Substitutions in a minibinder against Artemia P53 and DNA damage-regulated protein 1

Target sequence: MFNTKIDEQEINFIAEIEEAGEKILNDKREIVAVCQQQNWFRESVRSLQKSEEEKIFMSFGISMFKIPKKNALKFLNKGNEELKEQEMDLRKNLKDSVMVLSQIEDSPGMKGLNLNPLSSEERKAISDLIGD

Starting binder, 68 residues: DIFIYIPFFSPNPPSEEARKAFLRRLLESFAEDNDPDDIEIYDENGELVPVDLEDEEDVEEFIEEILQ

The site on the target combined strands with flanking helices. The binder's first strand paired with the backbone of target Phe57 and Ser59, and its second with that of target Met64 and Lys66. Its first helix lay across target Phe60, Phe65, Ile67 and Phe75. All structures and binding changes came from a prediction model's assessment of each interface, and none was measured. Each mutant was made from and compared with the current lead, initially the starting binder.

(1) Asp33Glu lengthened an acidic residue in the binder's first helix that had only grazed target Asn71. The calculation was indifferent, and the substitution was not kept. Glu33 formed a salt bridge with target Lys74, while binder Tyr5 lost a backbone hydrogen bond to target Trp40. The gain and loss may have offset each other.

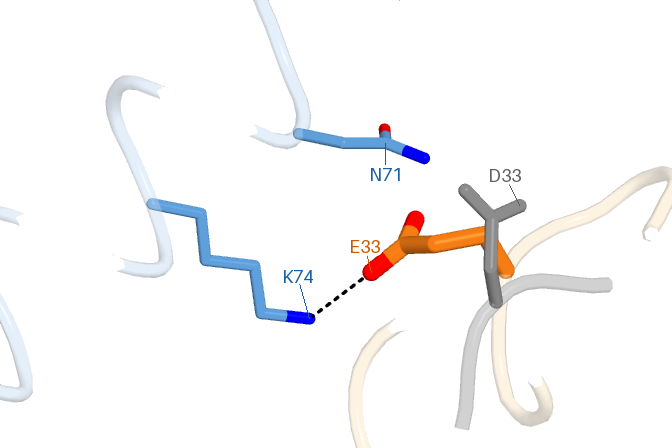
Asp33Glu, with the old side chain in gray, the new one in orange, and target Asn71 and Lys74 in blue. Here and below, any dashes link polar atoms that lie close in one sampled model; the discussion ignores those that don't recur across predictions.

(2) Asp1Ser and Phe3Val altered the binder's N terminus and first strand. Asp1 had rested on target Phe57 near the like-charged Glu53, and Phe3 on target Phe57 and Met64. The mutant was favored by the calculation and became the current lead. Both positions kept their packing, and Ser1 made a backbone hydrogen bond to target Glu53. Elsewhere, binder Asn34 gained a hydrogen bond to target Asn71, and binder Tyr5 lost its bond to target Trp40. Relief of charge repulsion plausibly helped, although neither substitution was tested alone.

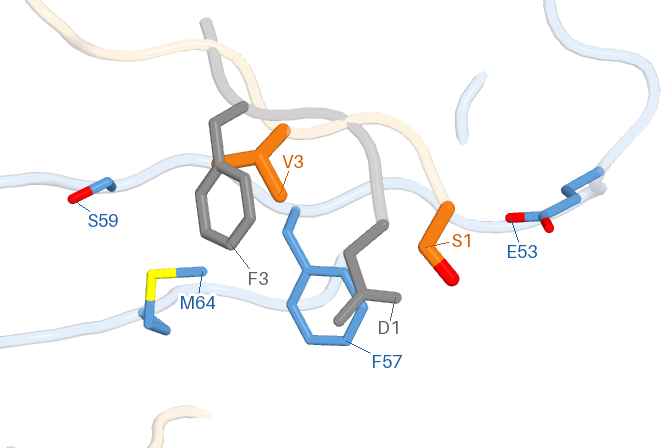
Phe3Val and Asp1Ser beside target Glu53, Phe57, Ser59 and Met64.

(3) Ser10Tyr was combined with Glu40Met. Ser10, in a binder loop, had brushed target Gln36, while Glu40, in the second strand, had packed against target Lys66 and paired with its backbone. The calculation disfavored this mutant, and it was dropped. It could not be placed reliably on the target, so contacts offered no explanation.

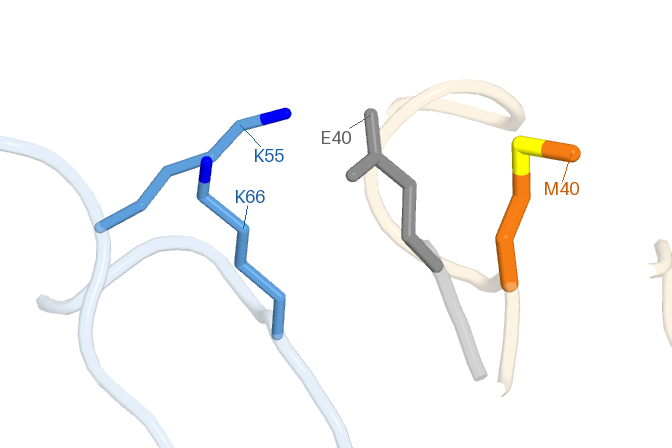
Glu40Met near target Lys55 and Lys66, with the mutant overlaid on the earlier design's pose.

(4) Phe30Val shortened a residue of the binder's first helix that had lain against target Ile67. It was neither favored nor disfavored, and the current lead stood. Val30 scarcely reached Ile67, but binder Phe9 and Tyr42 gained packing with target Gly61 and Phe57, respectively, which may have compensated.

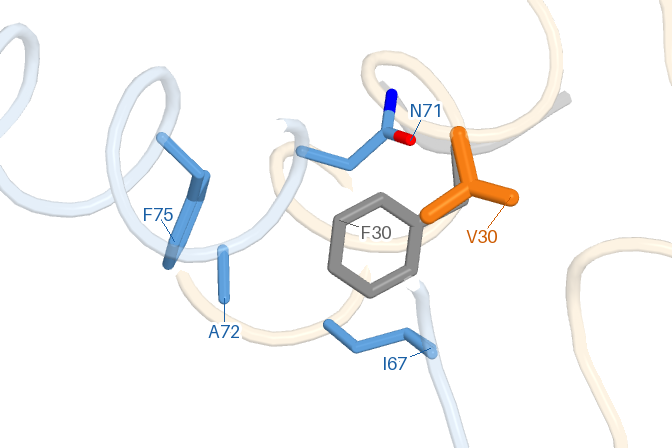
Phe30Val with target Ile67, Asn71, Ala72 and Phe75.

(5) Ser10Pro and Glu40Gln replaced the loop serine that skimmed target Gln36 and the strand glutamate lying against target Lys66. This pair was disfavored and set aside. Pro10 met target Ala33, and Gln40 kept the backbone bond to Lys66 but no longer packed against it. Removing a negative charge beside lysine, or stiffening the loop with proline, could have been responsible.

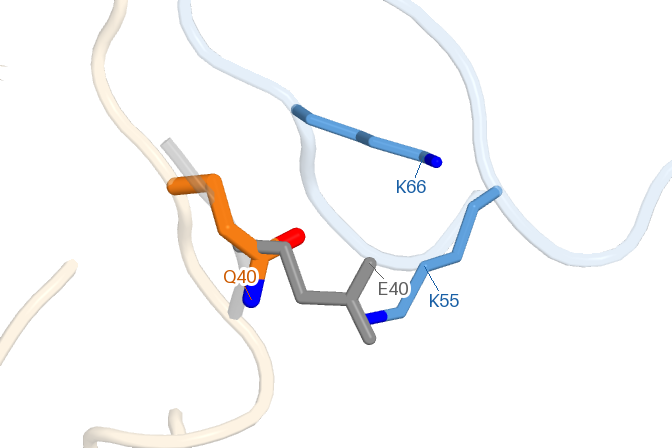
Glu40Gln beside target Lys55 and Lys66.

(6) Arg19Leu and Arg25Lys, in the binder's first helix, accompanied Tyr42His in its second strand. The arginines had lightly touched target Phe60 and Phe75, respectively, and Tyr42 had paired with the backbone of target Met64. The calculation favored the combination, which was carried forward. Leu19 had no persistent target contact, Lys25 formed a salt bridge with target Glu82, and His42 kept the pairing while adding contact with target Phe57. Binder Leu19's neighbor Phe22 lost contact with target Phe75, but binder Tyr5 and Pro7 gained backbone hydrogen bonds to target Trp40 and Gln37. The new polar contacts may have contributed, though no single substitution could be credited.

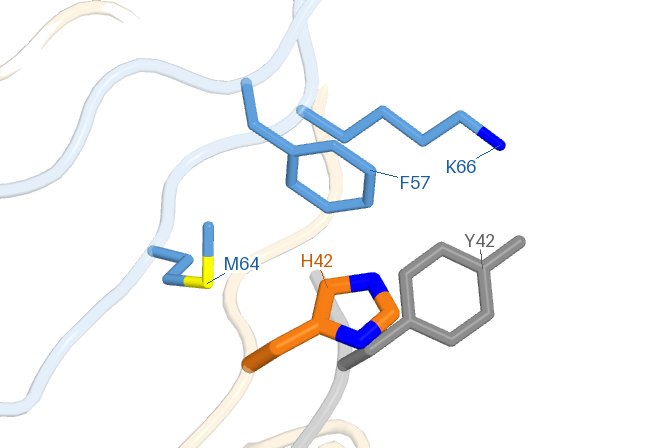
Tyr42His with target Phe57, Met64 and Lys66.

(7) Tyr5Leu changed a first-strand residue that had contacted target Ser59 and made a backbone hydrogen bond to target Trp40. Favored by the calculation, this mutant became the current lead. Leu5 preserved both interactions and also packed against Trp40, while binder Ile6 gained packing with Ser59. The compact aliphatic side chain probably fitted beside the indole ring better than tyrosine had.

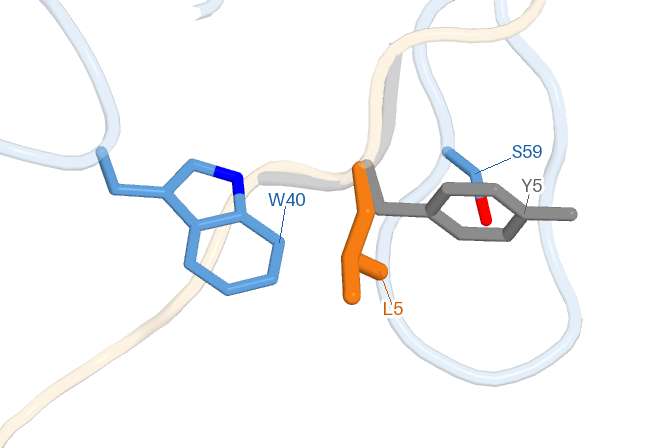
Tyr5Leu beside target Trp40 and Ser59.

(8) Phe9Gln, Ser10Pro and Phe62Trp were introduced together. In the binder's loop, Phe9 had covered target Ala33, Gln36, Gln37 and Trp40, with a backbone hydrogen bond to Gln37, and Ser10 had grazed Ala33. Phe62, in the binder's second helix, had rested on target Phe65. The mutant was strongly disfavored and was discarded. No dependable binding arrangement emerged, so the loss of the Phe9 ring remained only one possible cause.

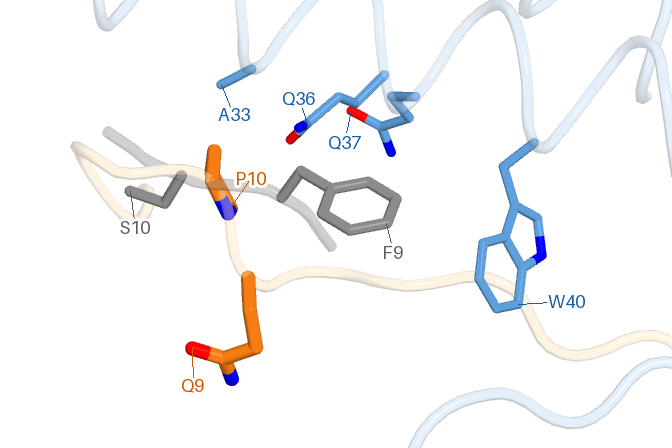
Phe9Gln and Ser10Pro with target Ala33, Gln36, Gln37 and Trp40.

(9) Ile6Thr was paired with Asp33Lys. Ile6, just beyond the binder's first strand, had packed against target Met58, Ser59 and Phe60 and bonded to the Ser59 backbone. Binder Asp33 by now formed salt bridges with target Lys74 and Lys78. The calculation strongly disfavored the pair, leaving the current lead in place. Thr6 kept only a faint contact with Ser59, Lys33 put a positive charge near Lys74, and binder Leu5 lost its hold on target Trp40. Both poorer hydrophobic packing and charge repulsion were plausible causes.

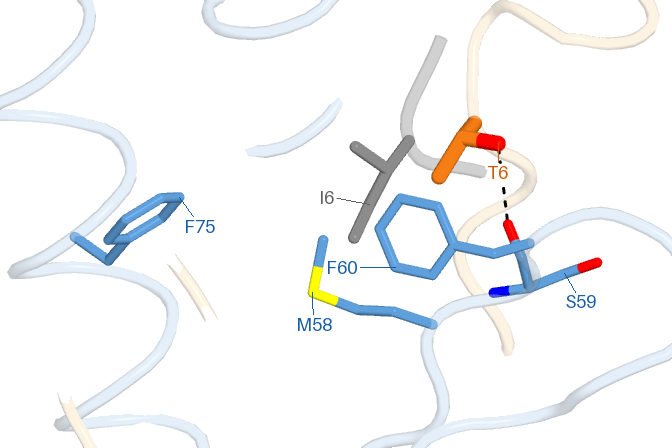
Ile6Thr among target Met58, Ser59, Phe60 and Phe75.

(10) Ile6Val trimmed one carbon from the same residue, which had sat against target Met58, Ser59 and Phe60. It was strongly disfavored and was not retained. Val6 kept the backbone bond and still touched Met58 and Phe60, but no longer packed against Ser59. Binder Leu5 also lost its packing with target Trp40, and binder Asp33 its salt bridge with target Lys78. The full length of isoleucine appeared to help seat the surrounding interface.

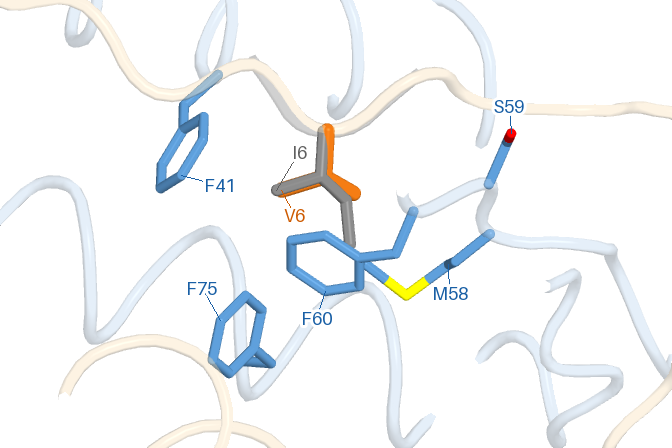
Ile6Val among target Phe41, Met58, Ser59, Phe60 and Phe75.

(11) Val3Met and Pro7Tyr enlarged residues in and just after the binder's first strand. Val3 had contacted target Phe57 and Met64, and Pro7 had lain against target Trp40 and Phe41 with a backbone hydrogen bond to Gln37. The current lead was kept, as the calculation strongly disfavored this mutant. Met3 additionally reached target Ser59, but Tyr7 lost Phe41, and binder Leu26 and Phe30 lost target Phe60 and Phe75, respectively. Extra bulk at either position may have shifted the binder.

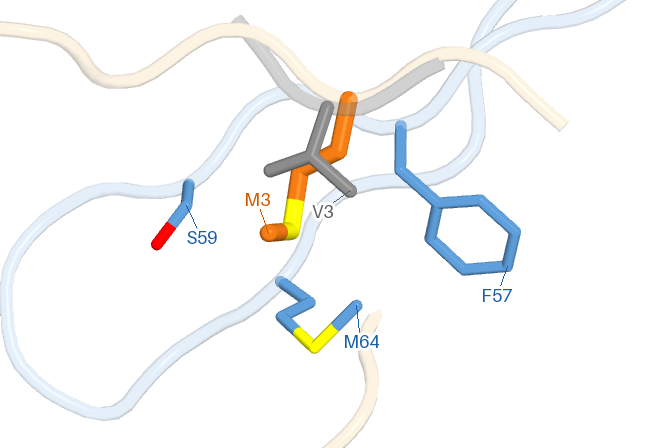
Val3Met beside target Phe57, Ser59 and Met64.

(12) Ile41Val and Ile66Ala shortened two binder side chains. Ile41, in the second strand, had packed against target Phe65, and Ile66, in the second helix, had brushed target Ser63. The calculation favored this mutant, making it the current lead. Val41 still met Phe65, and Ala66 lightly touched target Ile62 and Ser63. These nearly unchanged contacts did not explain the predicted gain.

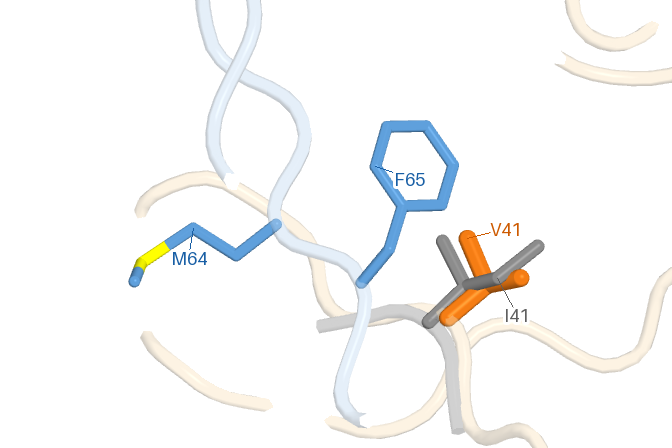
Ile41Val with target Met64 and Phe65.

(13) Ile2Val altered a residue near the binder's N terminus that had touched target Ser51 and made backbone hydrogen bonds to target Glu53 and Phe57. The calculation showed no clear preference, so isoleucine stayed. Val2 kept the Phe57 bond, lost the Glu53 bond and packed against target Ile56 instead of Ser51, apparently an even exchange.

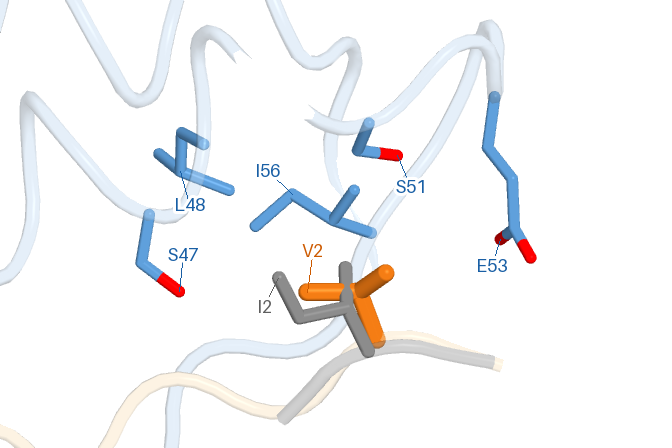
Ile2Val near target Ser47, Leu48, Ser51, Glu53 and Ile56.

(14) Ser10Pro, Leu23Ala and His42Phe spanned the binder's loop, first helix and second strand. Ser10 had skimmed target Ala33, Leu23 had rested on target Phe60, and His42 had contacted target Phe57 while pairing with Met64. The combination was strongly disfavored and went no further. Pro10 made no lasting contact, Ala23 still touched Phe60, and Phe42 added packing with target Lys66. However, binder Ile4 lost its backbone pairing with target Ser59, and binder Leu5 disengaged from target Trp40. A loosened first strand was a likely cause, but could not be traced to one substitution.

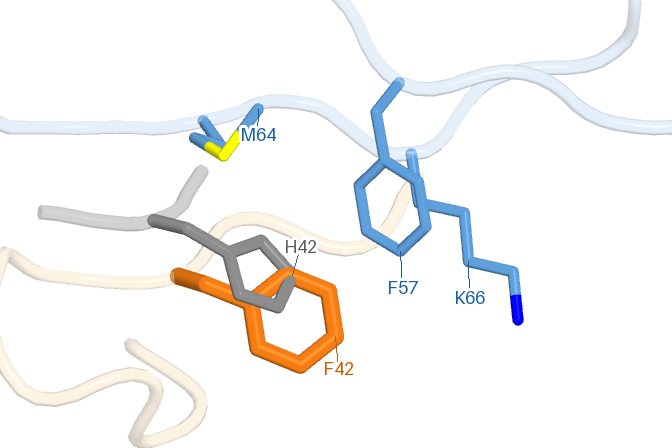
His42Phe with target Phe57, Met64 and Lys66.

(15) Phe30Met was combined with Asp38Leu. Binder Phe30 at this stage lay among target Met58, Phe65, Ile67 and Phe75. Asp38, in a binder loop, had touched target Pro68 and made a backbone hydrogen bond to target Lys55. The calculation strongly disfavored the mutant, and neither substitution was kept. Its position on the target was too uncertain for contacts to suggest a reason.

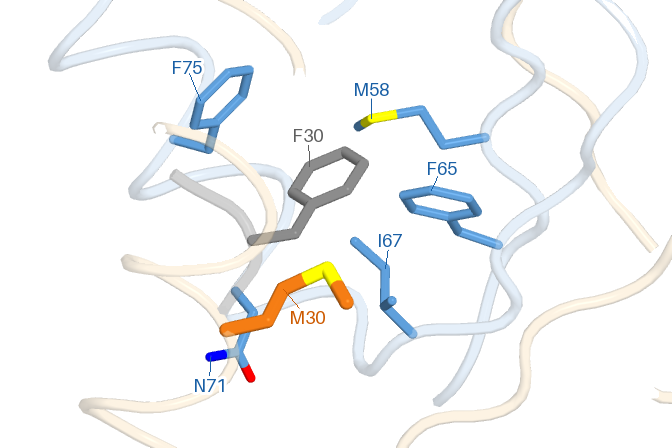
Phe30Met with target Met58, Phe65, Ile67, Asn71 and Phe75.

(16) Val3Gly, Asp33His and Glu40Asp were made together. Val3 had packed against target Phe57 and Met64, Asp33 had bridged to target Lys74 and Lys78, and Glu40 had lain along target Lys66. This mutant was strongly disfavored by the calculation and was not adopted. Gly3 hardly touched Phe57, His33 traded the salt bridges for contact with target Asn71, and Asp40 kept only its backbone bond. Any of these losses could have lowered predicted binding.

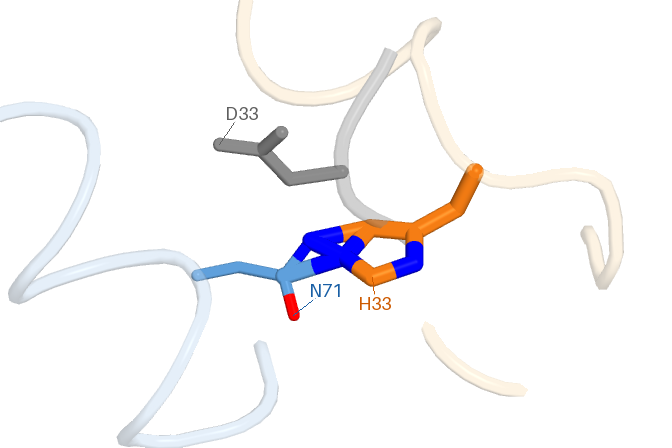
Asp33His beside target Asn71, with the earlier binder overlaid on the new pose.

The best design overall was mutant 12, which carried Asp1Ser, Phe3Val, Tyr5Leu, Arg19Leu, Arg25Lys, Ile41Val, Tyr42His and Ile66Ala. It was strongly favored over the starting binder, and its interface was predicted with confidence.

Final binder: SIVILIPFFSPNPPSEEALKAFLRKLLESFAEDNDPDDIEVHDENGELVPVDLEDEEDVEEFIEEALQ

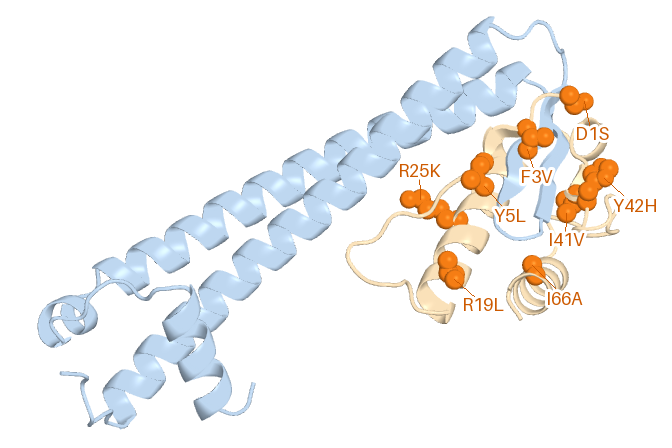
The final complex, with the target in pale blue, the binder in pale orange, and side chains that differ from the start as orange spheres.

The predictions favored a binder that paired one strand with target Phe57 and Ser59 and another with target Met64 and Lys66, supported by closely fitting hydrophobic side chains. The clearest evidence came from single substitutions: leucine was preferred to tyrosine at binder position 5, beside target Trp40, and isoleucine was strongly preferred to valine at position 6, against target Met58 and Phe60. Binder Val3, Pro7 and Phe9 extended this surface, while binder Leu23, Leu26, Phe30 and Val41 covered the patch formed by target Phe60, Phe65 and Phe75. Valine was tolerated at position 2 and, in an early lead, at position 30.

Around this core, the favored designs matched the target's charges, with a neutral residue at binder position 1 near target Glu53, lysine at 25 facing target Glu82, aspartate at 33 facing target Lys74 and Lys78, and glutamate at 40 beside target Lys66. The predictions argued most directly against shortening binder Ile6. They also disfavored mutants that removed the acid at position 33 or replaced binder Val3, Pro7, Phe9, Ser10 or Glu40, although those changes were seen only in combination with others.